# Reading a minibinder's interface with a bacterial lipoprotein

The target, a lipoprotein from Gammaproteobacteria: MKNNLKFLLLLLMTSAVQANSVNGVPSFAVECPGKILVQADQDGPVMINGKEAETKAINDRRFEAKSSGITLSIVLADDDSVVVSSTGKAPNGVCQSVDD

The starting binder, 92 residues long: SSINIAAALMIAITEMLAAKIISEKQVEKLEEEMAKNPELENIDDPEEAKKKIYDIFMKALKKVKDVDEEKVKKAFKEILEEVVAEMAEENN

Modelled complex:
Amino acid sequence: MKNNLKFLLLLLMTSAVQANSVNGVPSFAVECPGKILVQADQDGPVMINGKEAETKAINDRRFEAKSSGITLSIVLADDDSVVVSSTGKAPNGVCQSVDD
Amino acid sequence: SSINIAAALMIAITEMLAAKIISEKQVEKLEEEMAKNPELENIDDPEEAKKKIYDIFMKALKKVKDVDEEKVKKAFKEILEEVVAEMAEENN
């Protein structure tokens, strides 16, 4: 399967104790349903309410972050805007961007 | 290899919003309508999961105004195939 080599390389990057830092993660800040604050610096770990989340790249434009039963889907749109949504133990929904 | 219905729905909506196929107001209405489903259980069979997810989304879509329904249906179906396949494959 052609994707095994790419997937293995991505796993090594996420498994190498840099598991919470993932190349390609955009800089953003959003508030998700339930007053959940989510932040990231470029290529940095995703922080959920100030706690580092287990973060991985699904592909070049989609990332997943997990902490405390909350799962975030992070999508980098073609125009470089960021859309984030939450599922899990918090209310499901699309998050609202927080201005700098 | 369980397929989480709520997660698949939210991923697909997130992708369509990012692609500007639907607006933020339309997402709010979709979320409102989808929340009326009492249980979003995991489903093991990918084909059964896709059918359930599609049914939930299409019922919600009927309540959304000012939407290009055929464009949204096409995009949702394509995204859903990919999302469910990813969920099923990563668990094998």

The site spans the target's strands and nearby loops. Binder helix 1 lies across target V75, V83, S85 and T87, helix 2 meets target V94, and helices 1 and 4 both reach target R62.

All structures and outcomes here are computed, not measured. Each candidate mutates the template, meaning the best design so far.

## A18→L + E31→K

Binder A18 (helix 1) rests on target V75 and V83, while binder E31 (helix 2) hydrogen-bonds to target V94's backbone. Which is predicted to bind more tightly, candidate or template?

Result: The template. The candidate cannot be placed reliably. Crowding by leucine or loss of the hydrogen bond could be responsible.

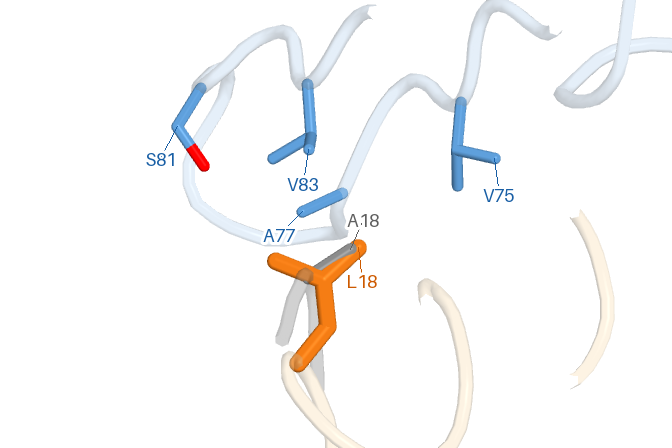
A18→L near target V75, A77 and V83, with the old side chain gray, the new orange and target residues blue. Throughout, dashed lines are the polar contacts of just the one model drawn; the description keeps to bonds found in a majority of the models.

## T14→F

Binder T14 (helix 1) touches target V75 and V83 and hydrogen-bonds to S85. With phenylalanine, do we lose predicted affinity?

Result: Yes, it falls. No dependable binding mode emerges; the ring may be too bulky.

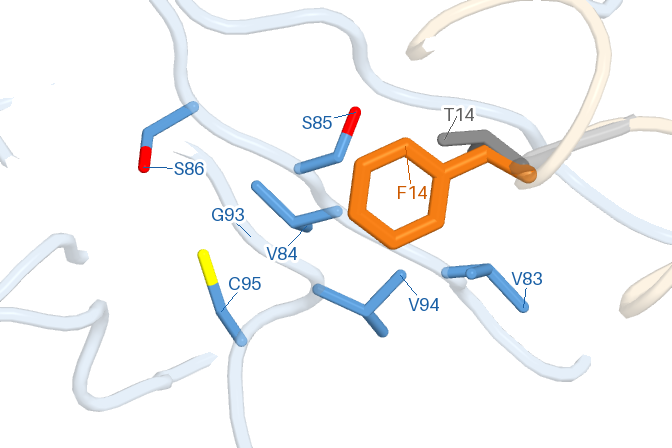
T14→F overlaid on the template's pose, near target V83, S85 and V94.

## E86→Q

Binder E86 (helix 4) lies against target I58 and forms a salt bridge with R62. True or false: glutamine weakens predicted binding.

Result: True. The candidate's position is uncertain, but glutamine has nearly glutamate's shape, which suggests that the charge matters.

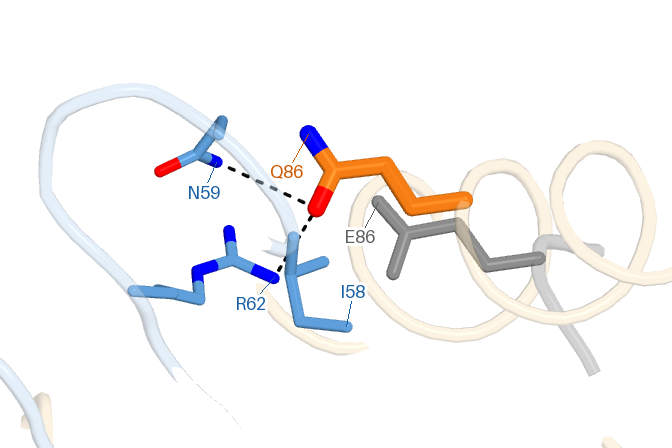
E86→Q beside target I58, N59 and R62.

## E15→N + L17→K

On helix 1, binder E15 pairs with target R62, and binder L17 touches target V83. Does candidate or template have the tighter modelled binding?

Result: The template. The candidate finds no convincing placement. Removing a charge partner or putting lysine against valine could each hurt.

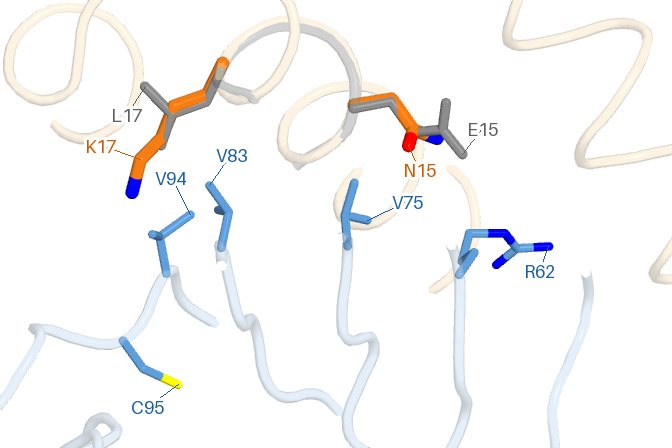
E15→N + L17→K overlaid on the template's pose, near target R62, V75 and V83.

## E86→L

Leucine replaces binder E86, the partner of target I58 and R62. Do we lose predicted affinity?

Result: Yes. The pose is unreliable. A greasy neighbor for target I58 apparently cannot replace the salt bridge.

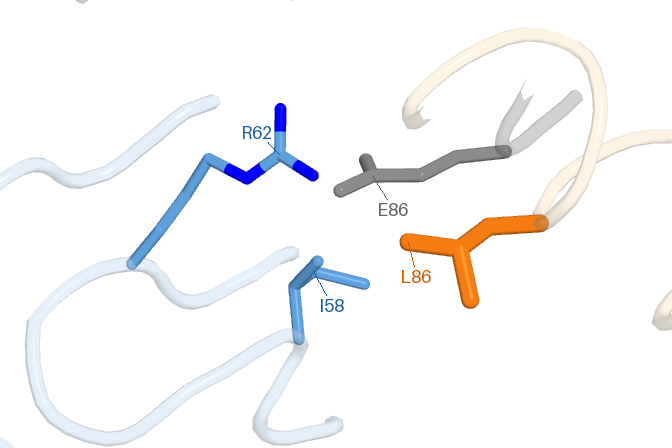
E86→L beside target I58 and R62.

## V27→I + E86→F

Binder V27 (helix 2), which touches target V94, grows by one carbon, while binder E86 turns aromatic beside target I58 and R62. True or false: predicted binding weakens.

Result: True. The geometry is unresolved and either mutation could contribute, though all three uncharged replacements for E86 have now accompanied a decline.

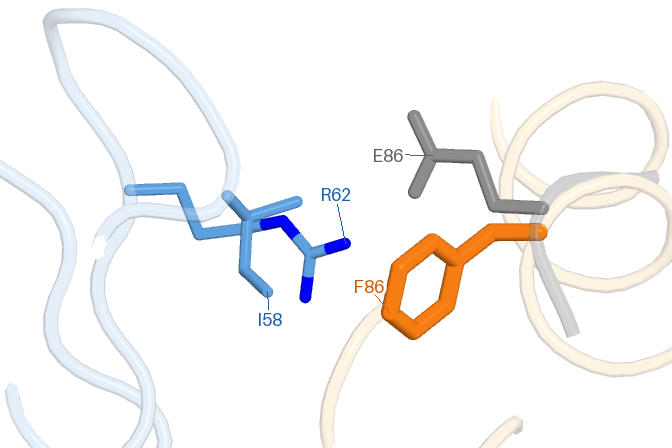
E86→F overlaid on the template's pose, near target I58 and R62.

## E24→M + E89→I

Neither binder E24 (helix 2) nor E89 (helix 4) consistently touches the target. Which is expected to bind more tightly, candidate or template?

Result: The candidate, which becomes the template. Binder M24 reaches target V94, while binder I89 makes no lasting contact. The added hydrophobic packing is a plausible cause, but neither mutation is tested alone.

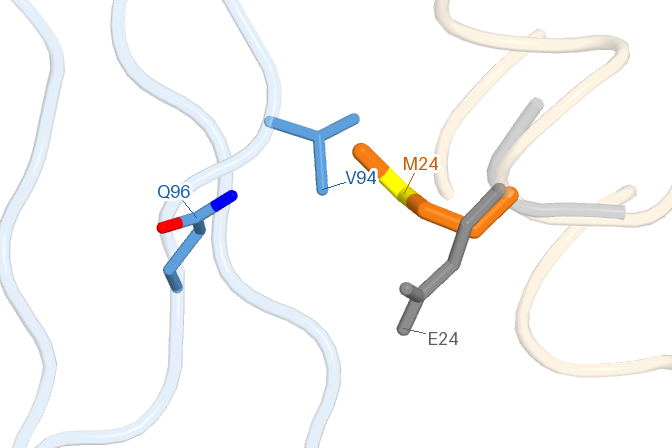
E24→M beside target V94 and Q96.

## A6→R + L17→P

On helix 1, binder A6 grazes target T87 and N92, and binder L17 now contacts target V83 and V94. Do these mutations cost predicted affinity?

Result: Yes, a great deal. No trustworthy pose remains. Proline probably disrupts the helix, and arginine may add crowding.

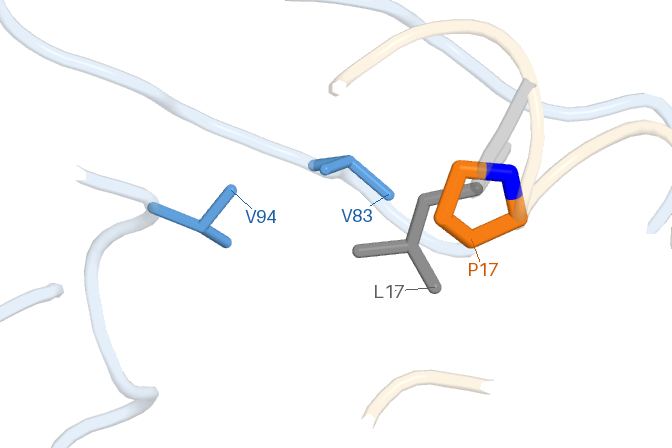
L17→P overlaid on the template's pose, near target V83 and V94.

## L17→G

Glycine removes the side chain that binder L17 lays against target V83 and V94. True or false: modelled binding weakens.

Result: True, and sharply. The candidate has no clear placement. Glycine offers no packing and loosens helices, and both effects may count.

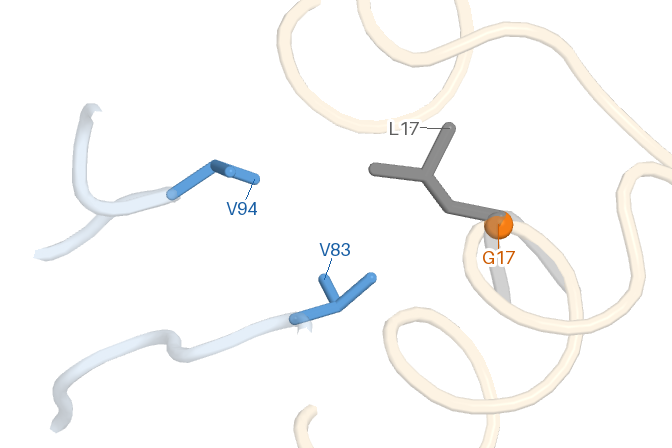
L17→G beside target V83 and V94.

## K20→R

Binder K20, in the loop after helix 1, forms a salt bridge with target D79. Which gives tighter predicted binding, lysine or arginine?

Result: The template's lysine. Arginine keeps the bridge, so the contacts do not explain the decline.

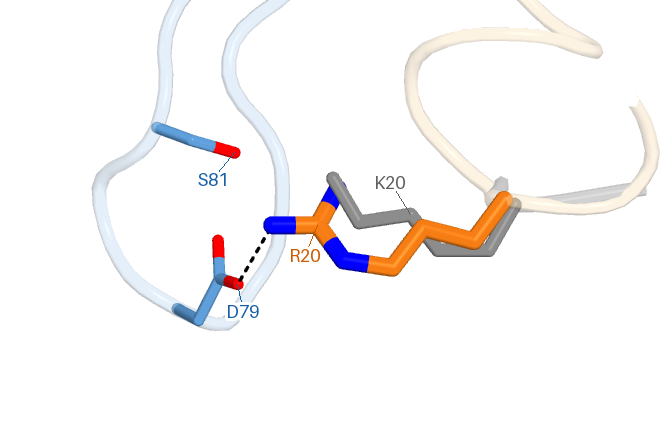
K20→R beside target D79 and S81.

## V27→I

Binder V27, against target V94, now changes alone. Does isoleucine cost predicted affinity?

Result: Yes. It still touches target V94. The extra carbon may fit awkwardly, though the contacts show no cause.

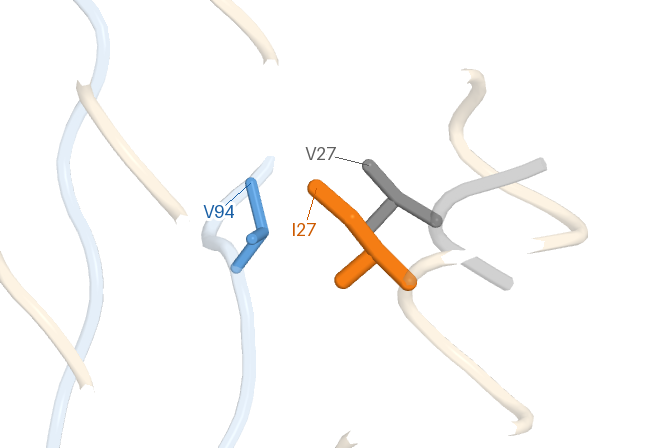
V27→I beside target V94.

## A7→E

Binder A7 (helix 1) only brushes target T87. True or false: glutamate weakens predicted binding.

Result: False; predicted binding is far tighter, and this becomes the template. Binder E7 lies against target T71 and hydrogen-bonds to it, which seems to outweigh the nearby negative charge of target E64.

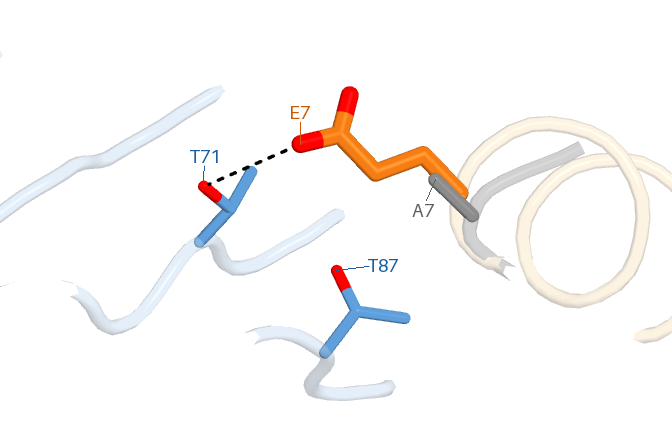
A7→E beside target T71 and T87.

## I11→T

Binder I11 (helix 1) leans on target R62. Which is modelled to bind more tightly, the threonine candidate or the template?

Result: The candidate, so T11 is carried forward. It keeps the contact with target R62 and adds packing and a hydrogen bond to S73. Its hydroxyl probably suits this polar spot, although a salt bridge between binder E90 and target K56 disappears.

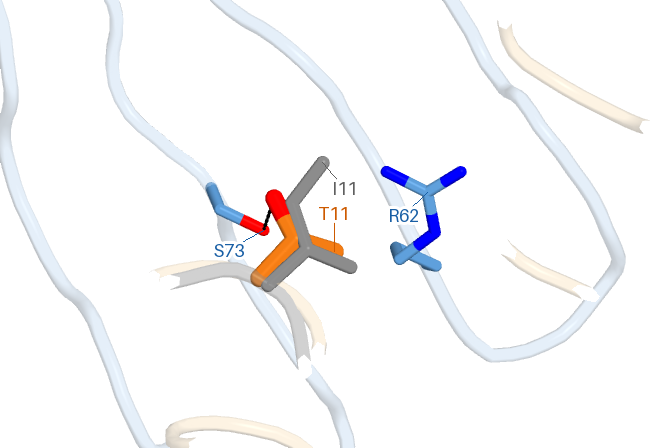
I11→T beside target R62 and S73.

## T14→I

Binder T14 sits on target V75 and V83 and hydrogen-bonds to S85. With isoleucine, do we lose predicted affinity?

Result: No, it is about the same, and the template stays. Isoleucine trades the hydrogen bond for packing against target S73, V84 and S85, while binder M10, L17 and A18 each lose a contact. Gains and losses may cancel.

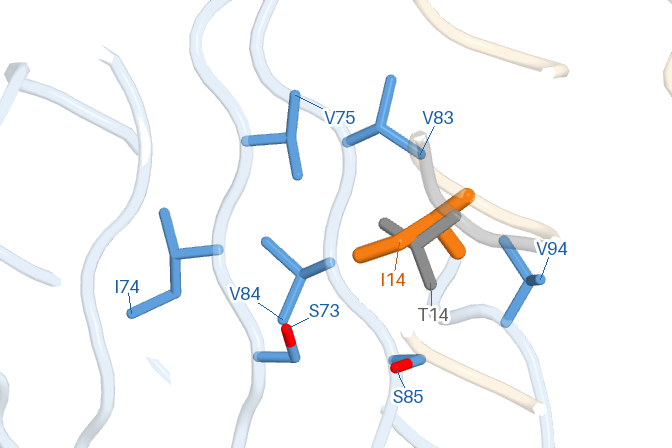
T14→I among target S73, V75, V83 and S85.

## T14→M

Methionine puts a long, unbranched chain where binder T14 meets target V75, V83 and S85. True or false: predicted binding weakens.

Result: True, by a wide margin. Methionine reaches target V84 and V94 but gives up V75 and the S85 hydrogen bond, and binder M10, T11 and L17 lose contacts. With isoleucine tolerated and phenylalanine disfavored, this position seems to prefer compact side chains branched near the backbone.

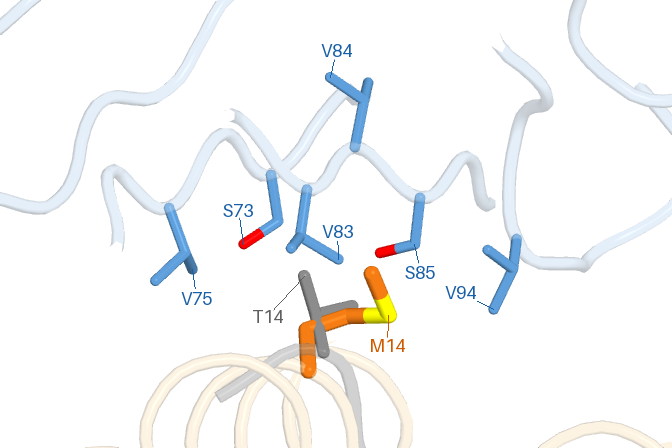
T14→M among target V75, V83, S85 and V94.

## V27→G

Glycine strips binder V27 of the side chain facing target V94. Does candidate or template have the higher predicted affinity?

Result: The template. That contact vanishes, as do binder E31's hydrogen bond to target V94 and binder M10's contact with target N92, although binder E90 regains target K56. Since isoleucine also falls short, valine's size appears to fit best.

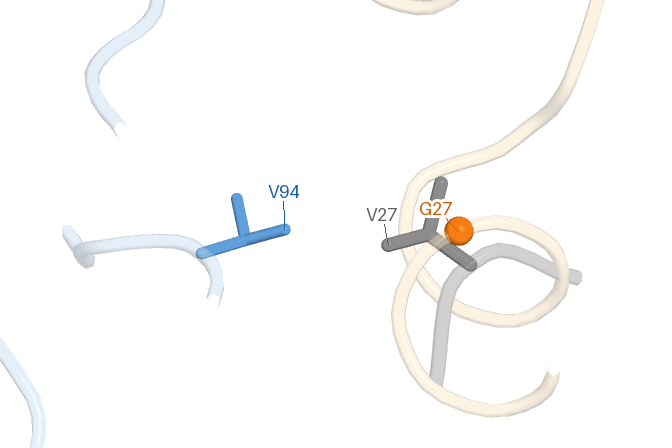
V27→G beside target V94.

## A6→G + E7→K

Binder A6 skims target T87 and N92, while binder E7 hydrogen-bonds to target T71, near E64. Do we lose predicted affinity by changing both?

Result: Yes. Binder K7 forms a salt bridge with target E64, but loses the hydrogen bond and sits near positive target K66. Binder G6 keeps its light contacts, and binder E90 pairs with target K56. Either the charge reversal or glycine's flexibility could outweigh the added bridges.

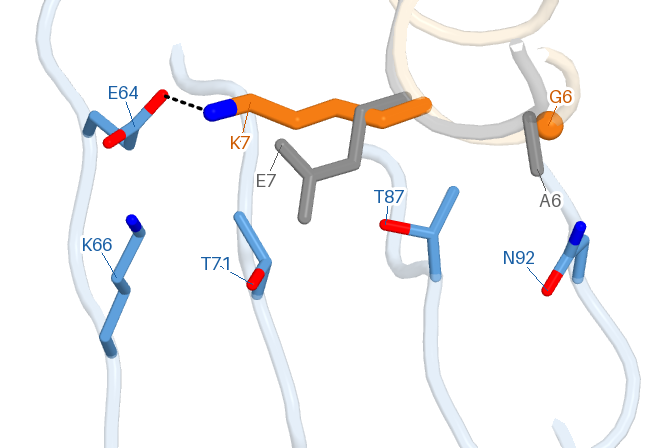
A6→G + E7→K near target E64, K66, T71 and T87.

## M10→W

Binder M10 (helix 1) covers target T87, N92 and G93. True or false: tryptophan weakens predicted binding.

Result: False; it is roughly equal, and the template is kept. The ring also reaches target V94, binder A6 settles against target T87, and binder E90 pairs with target K56. There appears to be room for bulk here, but little reward.

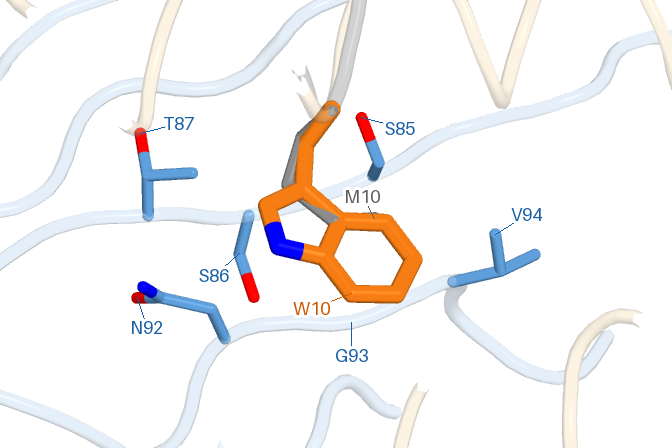
M10→W beside target T87, N92, G93 and V94.

## What the target asks of a binder

The best design carries A7→E + I11→T + E24→M + E89→I: SSINIAEALMTAITEMLAAKIISMKQVEKLEEEMAKNPELENIDDPEEAKKKIYDIFMKALKKVKDVDEEKVKKAFKEILEEVVAEMAIENN

Its interface is modelled with confidence, and its predicted binding is far better than the starting binder's.

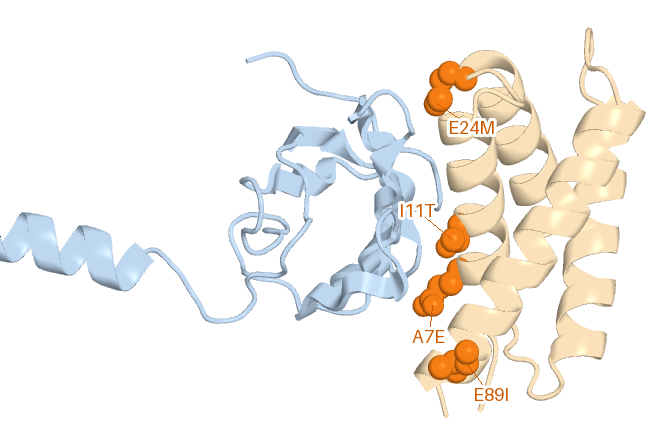
The final complex, with the target pale blue, the binder pale orange and the mutated side chains as orange spheres.

Along binder helix 1, the predictions favor hydrogen-bonding side chains opposite the target's hydroxyls: E7 for target T71, and T11 for target S73. Over target V75 and V83, they favor threonine or isoleucine at binder position 14, with nonpolar L17 and A18 alongside. Binder position 10 accepts methionine or tryptophan.

Around target V94, the favored design places hydrophobic binder residues L17, M24 and V27, while binder E31 holds the target's backbone. Its salt bridges join binder E15 and E86 to target R62, and binder K20 to target D79. Binder E15, A18, M24 and E31 are never varied alone, so their individual importance is less certain.

In the binder, the predictions disfavor long or aromatic side chains at 14, helix breakers at 17, arginine at 20, enlarging or removing the side chain at 27, and losing the negative charge at 86.